Client: How does a nanobody grip a surface where greasy side chains sit among glutamines, histidines and charged groups?

Consultant: It has to cover the nonpolar parts while giving partners to any polar groups it buries. Here that surface is a stretch of helices and loops on succinate dehydrogenase assembly factor 2, from Rhodospirillales. Every structure and outcome we discuss is computed, not measured.

Client: The target is MTGDQISADEAGLRRRLLFQSKHRGVKELDLILGRFAEAHLSQFHMAALQQFAVLLGEPDPDIYDWLVGRVPLPARLQNPVTGLLLDFTNREKTAL

The starting nanobody is EVQLVESGGGLVQAGGSLRLSCVASGITFGNKIQAWYRQPPGNERDWVATIHNYLTLYADSVKGRFTVSRDNAKNTLYLQMNSLEPEDTATYYCWDNKNSIWGQGTLVTVSS

Backbone model:
Amino acid sequence: MTGDQISADEAGLRRRLLFQSKHRGVKELDLILGRFAEAHLSQFHMAALQQFAVLLGEPDPDIYDWLVGRVPLPARLQNPVTGLLLDFTNREKTAL
Amino acid sequence: EVQLVESGGGLVQAGGSLRLSCVASGITFGNKIQAWYRQPPGNERDWVATIHNYLTLYADSVKGRFTVSRDNAKNTLYLQMNSLEPEDTATYYCWDNKNSIWGQGTLVTVSS
């Protein structure tokens, strides 16, 4: 891939992930994931965007359970992005 | 040209400590996202720690024992590893988010 194609692929993926983060259909997830995406997606490049995409591909009930801490995040999903997301979620709860 | 070079690995007794370094050339780490991963023998590469700006985050398996830090003047990422256990035996890799690159790795062997 050329540098221009990588940048275009990243931009497209970033737009899709932002949309998916805001449109889960579950109020709590839309707020948490949407705010996280707005705060962090501009800083993510291809590998981090793909890590986030994998998380967003999990079932919403599982994502919710992980974010509220009811179920531990499985080791296969522990990565820099989910670390940032769990930290973000904890700070948002404290601020509310 | 653009490369990450890890160092500081070696053989250490259980309960011991090691400090890993990762020097970047061709890029500047800055206050962006970098991470440490490790690959135990015969296993997949696992996330260990992340630094973003001044925020540090850790996998559950290393919390309280490992500390990631960055010295931007030296363009170097560090991993301080304390209270090492045999299950920490792995090749440790430095990773940079922006450039999506890995270092060549440094082997850490923890003997019982």

Consultant: Numbering runs sequentially along each chain, without an antibody scheme. Each variant is built on and compared with the best design so far, the template.

Client: What about I33K/L55F? The binder's I33, in CDR1, rests on the target's F44, and its L55, in CDR2, on D87.

Consultant: This variant is predicted to bind far more weakly, with no reliable pose. A charge against F44 could be costly, as could extra bulk at 55.

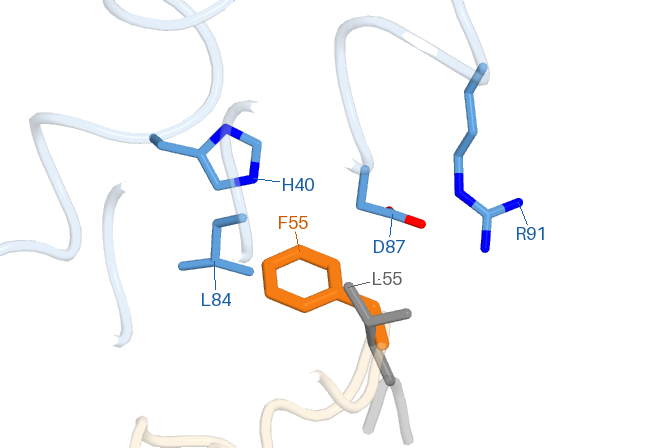
L55F overlaid on the template's pose near H40, L84, D87 and R91, with the old side chain gray, the new orange and target residues blue. Here and below, any dashes link polar atoms that lie close in one sampled model; a bond that most other predictions lack is treated as absent in the text.

Client: And H52Y/N97W? H52 in CDR2 hydrogen-bonds to the target's Q43 and touches L84; N97 in CDR3 bonds to the backbone of Q43 and H45.

Consultant: The pair is predicted to be severely damaging, and its placement is uncertain. Larger rings may disrupt either set of hydrogen bonds.

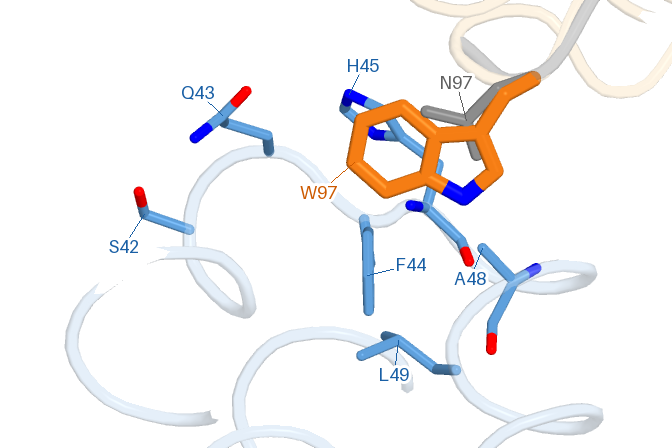
N97W overlaid near target Q43, F44, H45 and A48.

Client: T50V/L55H changes CDR2 where it meets the target's P80 and D87.

Consultant: It is predicted to bind more weakly. Valine drops a hydroxyl and histidine adds a polar ring, but without a dependable pose the cause stays open.

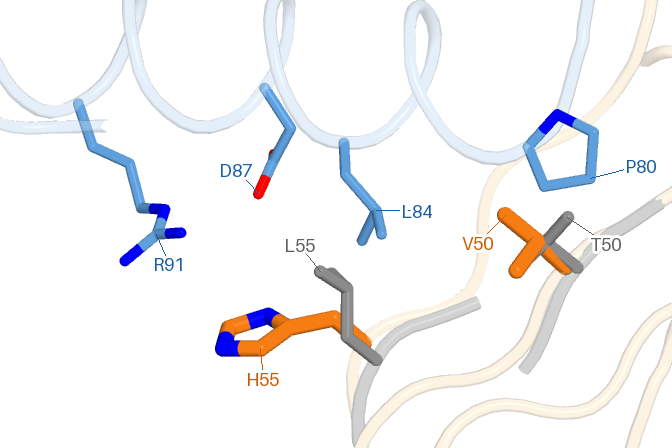
T50V/L55H with target P80, L84, D87 and R91.

Client: How does K98N/S100T fare? In CDR3, K98 lies against the target's H45, and S100 grazes A47.

Consultant: It is predicted to bind far more tightly and becomes the template. N98 keeps H45, while T100 packs against M46 and A47. The binder's W95 gains A48 and N97 gains F44, though framework D60 loses its hydrogen bonds to Q78. Threonine's methyl, or removing lysine's charge, may seat the loop better.

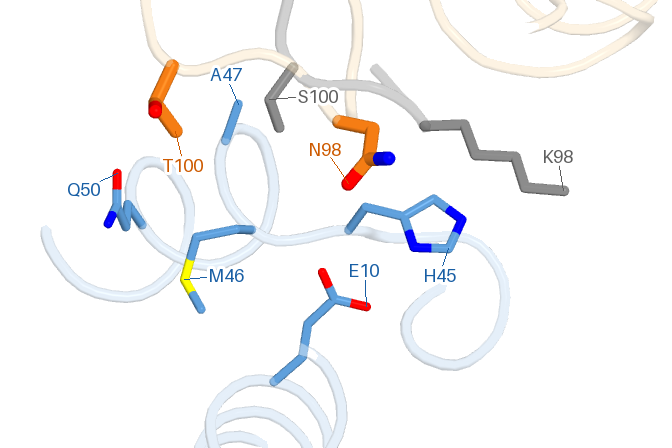
K98N/S100T with target H45, M46, A47 and Q50.

Client: What of L57I/N98I? L57 in CDR2 covers the target's G83, L84 and D87; N98 touches H45.

Consultant: Both together are predicted to be tolerated, with no real gain, so the template stays. The isoleucines keep the same partners, suggesting some latitude at these positions.

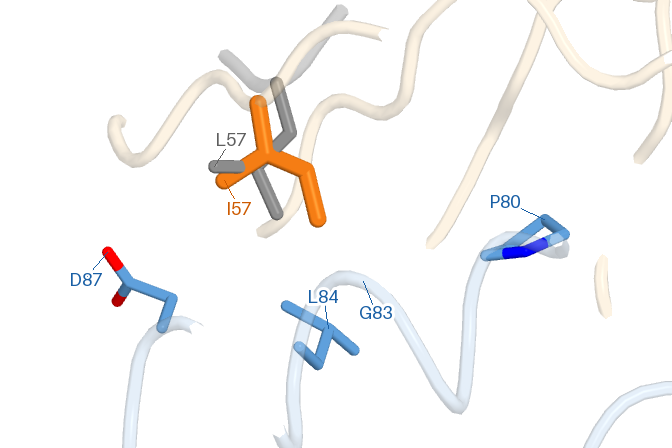
L57I with target P80, G83, L84 and D87.

Client: Consider I33T/N97R. I33 now contacts the target's F44 and L84, while N97 bonds to backbone at Q43, H45, A47 and A48.

Consultant: Predicted binding is much weaker, and no convincing pose emerges. Threonine offers less nonpolar surface, and arginine may be too long to nestle against that backbone.

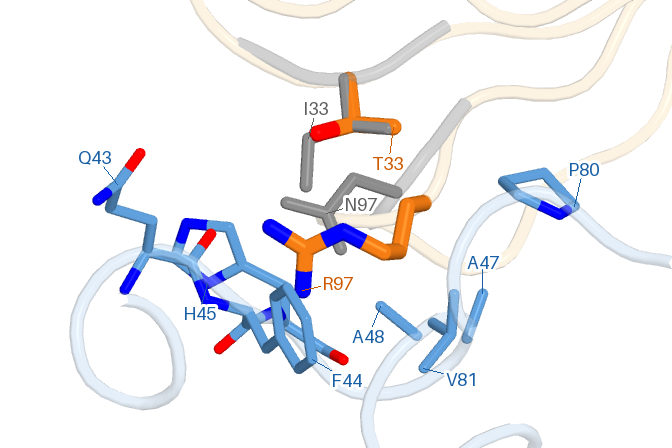
I33T/N97R overlaid near target F44, H45, A47 and A48.

Client: N97W/N99D alters that same asparagine and CDR3's N99, which only brushes the target's A47.

Consultant: That is predicted to be highly damaging, leaving the binding mode unclear. Tryptophan again probably cannot mimic asparagine's hydrogen bonds, although the added charge could contribute.

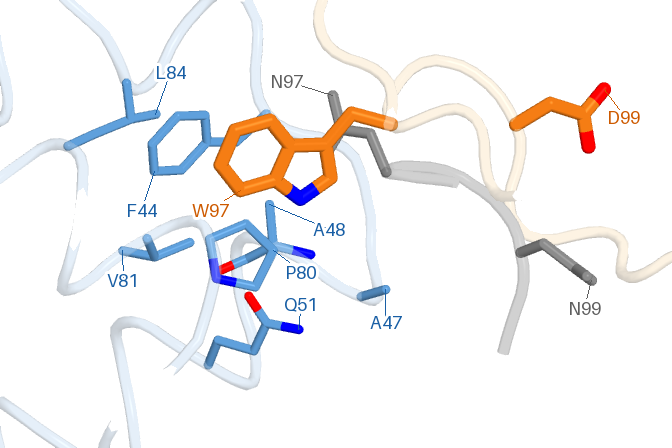
N97W/N99D with target F44, A47, A48 and Q51.

Client: And N53D/L55F, in CDR2? N53 has no consistent partner, and L55 leans on the target's D87.

Consultant: The variant is predicted to bind much more weakly and lacks a trustworthy pose. L55F recurs, which casts suspicion on it without clearing N53D.

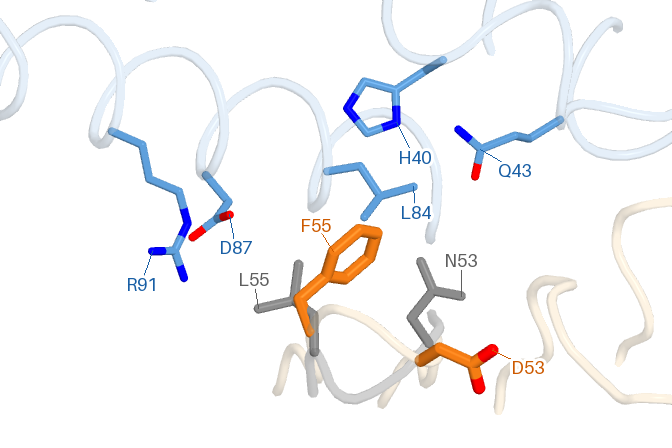
N53D/L55F overlaid near target H40, Q43, D87 and R91.

Client: What happens with I33D/L55F, changing the contacts to the target's F44, L84 and D87?

Consultant: It is predicted to be very damaging, with no settled pose. Besides any crowding at 55, burying a carboxylate against nonpolar groups would be expensive.

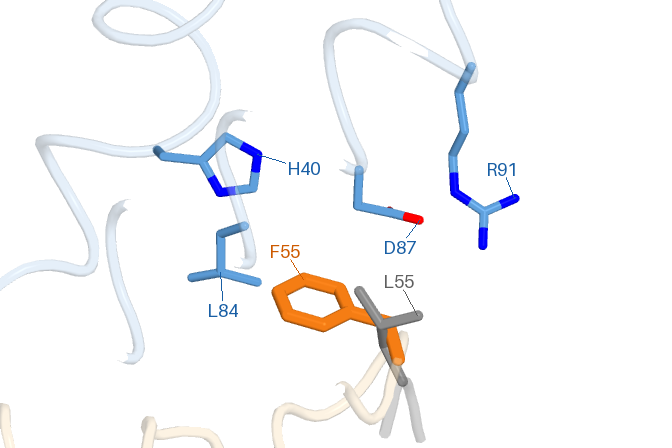
L55F overlaid near target H40, L84, D87 and R91.

Client: D96N/N97D moves a charge along CDR3. D96 hardly reaches the target's A47, while N97 holds the nearby backbone.

Consultant: The swap is predicted to be advantageous and gives the new template. N96 remains peripheral. D97 hydrogen-bonds to the backbone of H45, A47 and A48, giving up Q43 and F44. A target helix begins here, and aspartate plausibly caps its exposed NH groups, though neither mutation is tested alone.

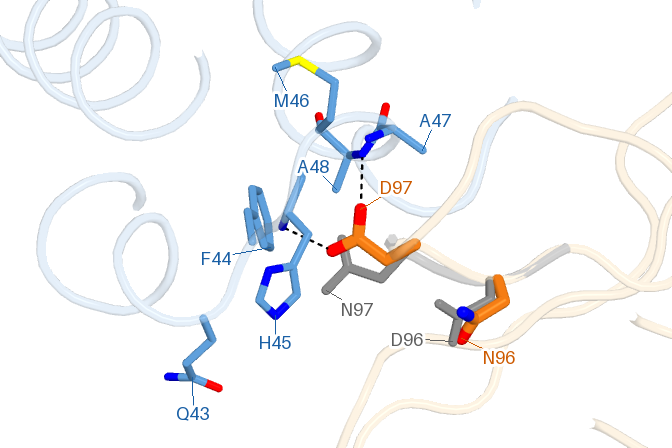
D96N/N97D with target H45, M46, A47 and A48.

Client: How about A35D/L55F? A35 in CDR1 touches the target's P80, and L55 still meets D87.

Consultant: Binding is predicted to be far weaker, and the pose is unreliable. Aspartate may lack room or polar partners beside the proline, and L55F remains suspect.

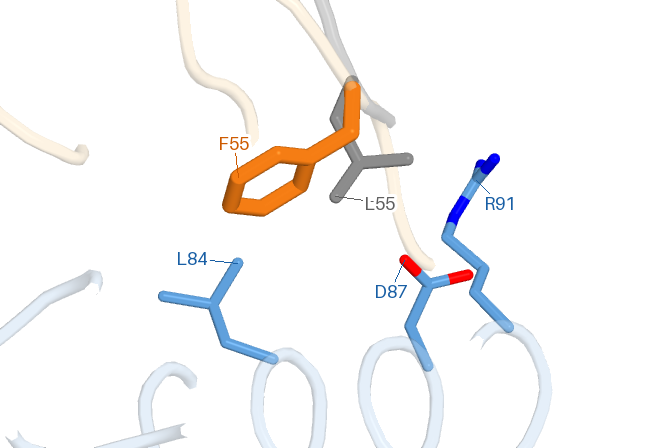
L55F overlaid near target L84, D87 and R91.

Client: L55D/D97R replaces the leucine on the target's D87 and the aspartate at the helix start.

Consultant: These mutations are predicted to be strongly damaging, yielding no credible pose. D55 might repel D87, while arginine's side chain cannot accept hydrogen bonds from backbone NH groups.

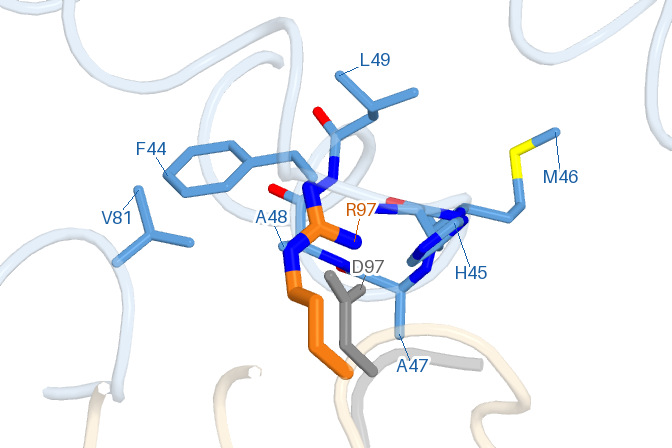
D97R overlaid near target H45, M46, A47 and A48.

Client: What about I33F/D97N, at the F44 and L84 contact and that same helix start?

Consultant: The combination is predicted to be tolerated, essentially level with the template, which stays. F33 keeps F44 and trades L84 for A48, P80 and V81. N97 recovers its earlier bonds, and W95 reaches Q51. Wider packing could offset losing the aspartate, or both changes could matter little.

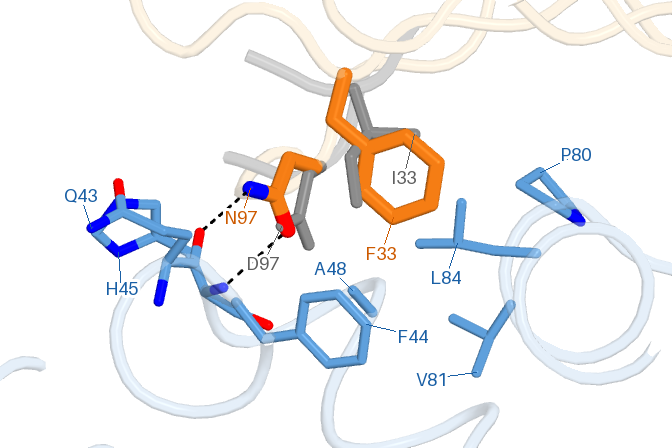
I33F/D97N with target F44, H45, A48, P80 and V81.

Client: And I33V/T50N? I33 spans the target's F44 and L84, and T50 sits on P80.

Consultant: This one is predicted to bind far more weakly. V33 keeps only F44, N50 still touches P80, and T100 loses A47. The binder's K32 gains H45, and H52 and N53 make new contacts with Q43. Those apparently cannot compensate for thinner packing or an amide beside proline.

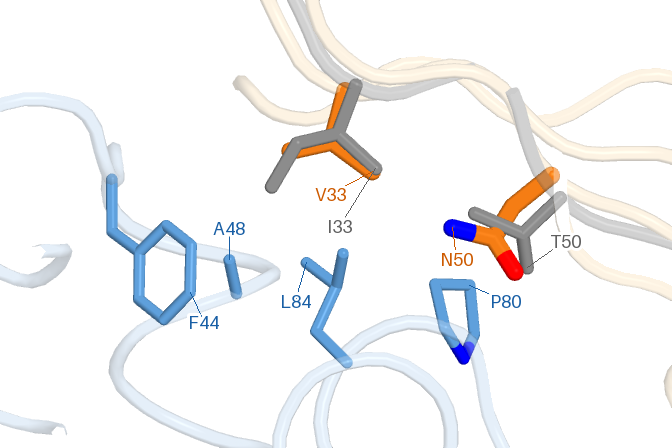
I33V/T50N with target F44, A48, P80 and L84.

Client: I33K/A35G changes CDR1 where it covers the target's F44, L84 and P80.

Consultant: It is predicted to be badly damaging, with no clear placement. Lysine brings charge to a greasy patch, and glycine removes a methyl and may loosen the strand.

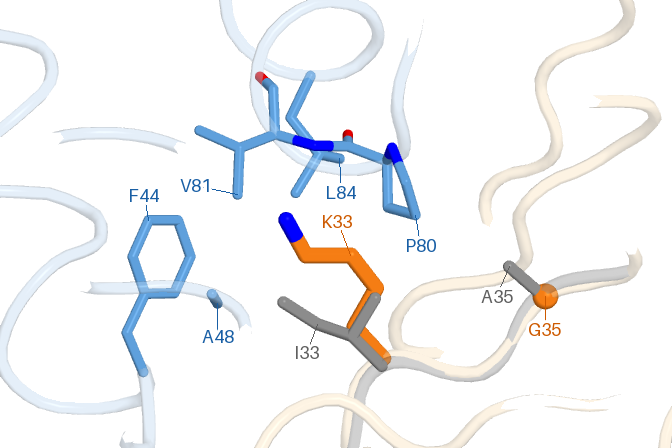
I33K/A35G overlaid near target F44, P80 and L84.

Client: What of W95Y/N98H in CDR3? W95 packs against the target's A47, A48 and P80; N98 against H45.

Consultant: The variant is predicted to bind more weakly. Y95 still touches A47 and P80 and hydrogen-bonds to Q51 and the A48 backbone, while H98 bonds to H45. The contacts don't readily explain the loss; perhaps tryptophan's broad face is worth more than the added bonds.

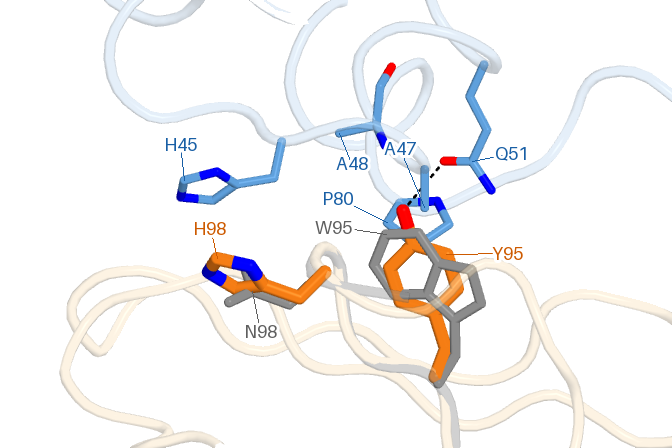
W95Y/N98H with target H45, A47, A48, Q51 and P80.

Client: And I33V/L55F, again facing the target's F44, L84 and D87?

Consultant: Much weaker binding is predicted, without a believable pose. Valine may underfill its site, or phenylalanine overfill the other.

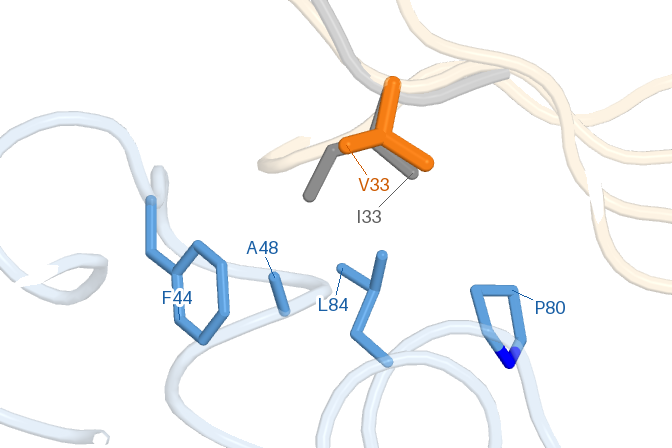
I33V overlaid near target F44, A48, P80 and L84.

Client: Which design is best overall?

Consultant: The one carrying D96N/N97D/K98N/S100T, all in CDR3. It is predicted to bind far more tightly than the start, with a confidently modelled interface.

Its sequence is EVQLVESGGGLVQAGGSLRLSCVASGITFGNKIQAWYRQPPGNERDWVATIHNYLTLYADSVKGRFTVSRDNAKNTLYLQMNSLEPEDTATYYCWNDNNTIWGQGTLVTVSS

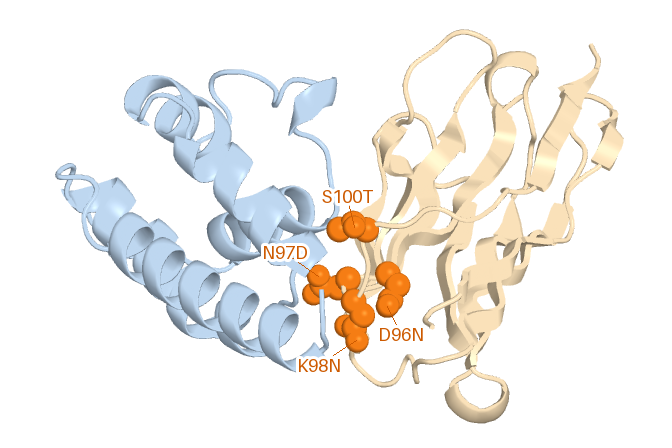
The final complex, target pale blue and binder pale orange, with side chains that differ from the start as orange spheres.

Client: So what does this target want from a binder?

Consultant: The predictions favor nonpolar cover for the target's F44, P80 and L84: isoleucine or phenylalanine at binder position 33, tryptophan at 95, and leucine or isoleucine at 57. The binder's A35, Y37, W47 and T50 surround P80, while Y37 and H52 hydrogen-bond to Q51 and Q43.

At the helix start, they favor a short hydrogen-bond acceptor at 97, aspartate or asparagine, with threonine at 100 and asparagine or isoleucine at 98.

They disfavor tryptophan or arginine at 97, smaller or charged residues at 33, and replacing L55, A35 or T50. Since every mutation comes paired, these preferences are inferences.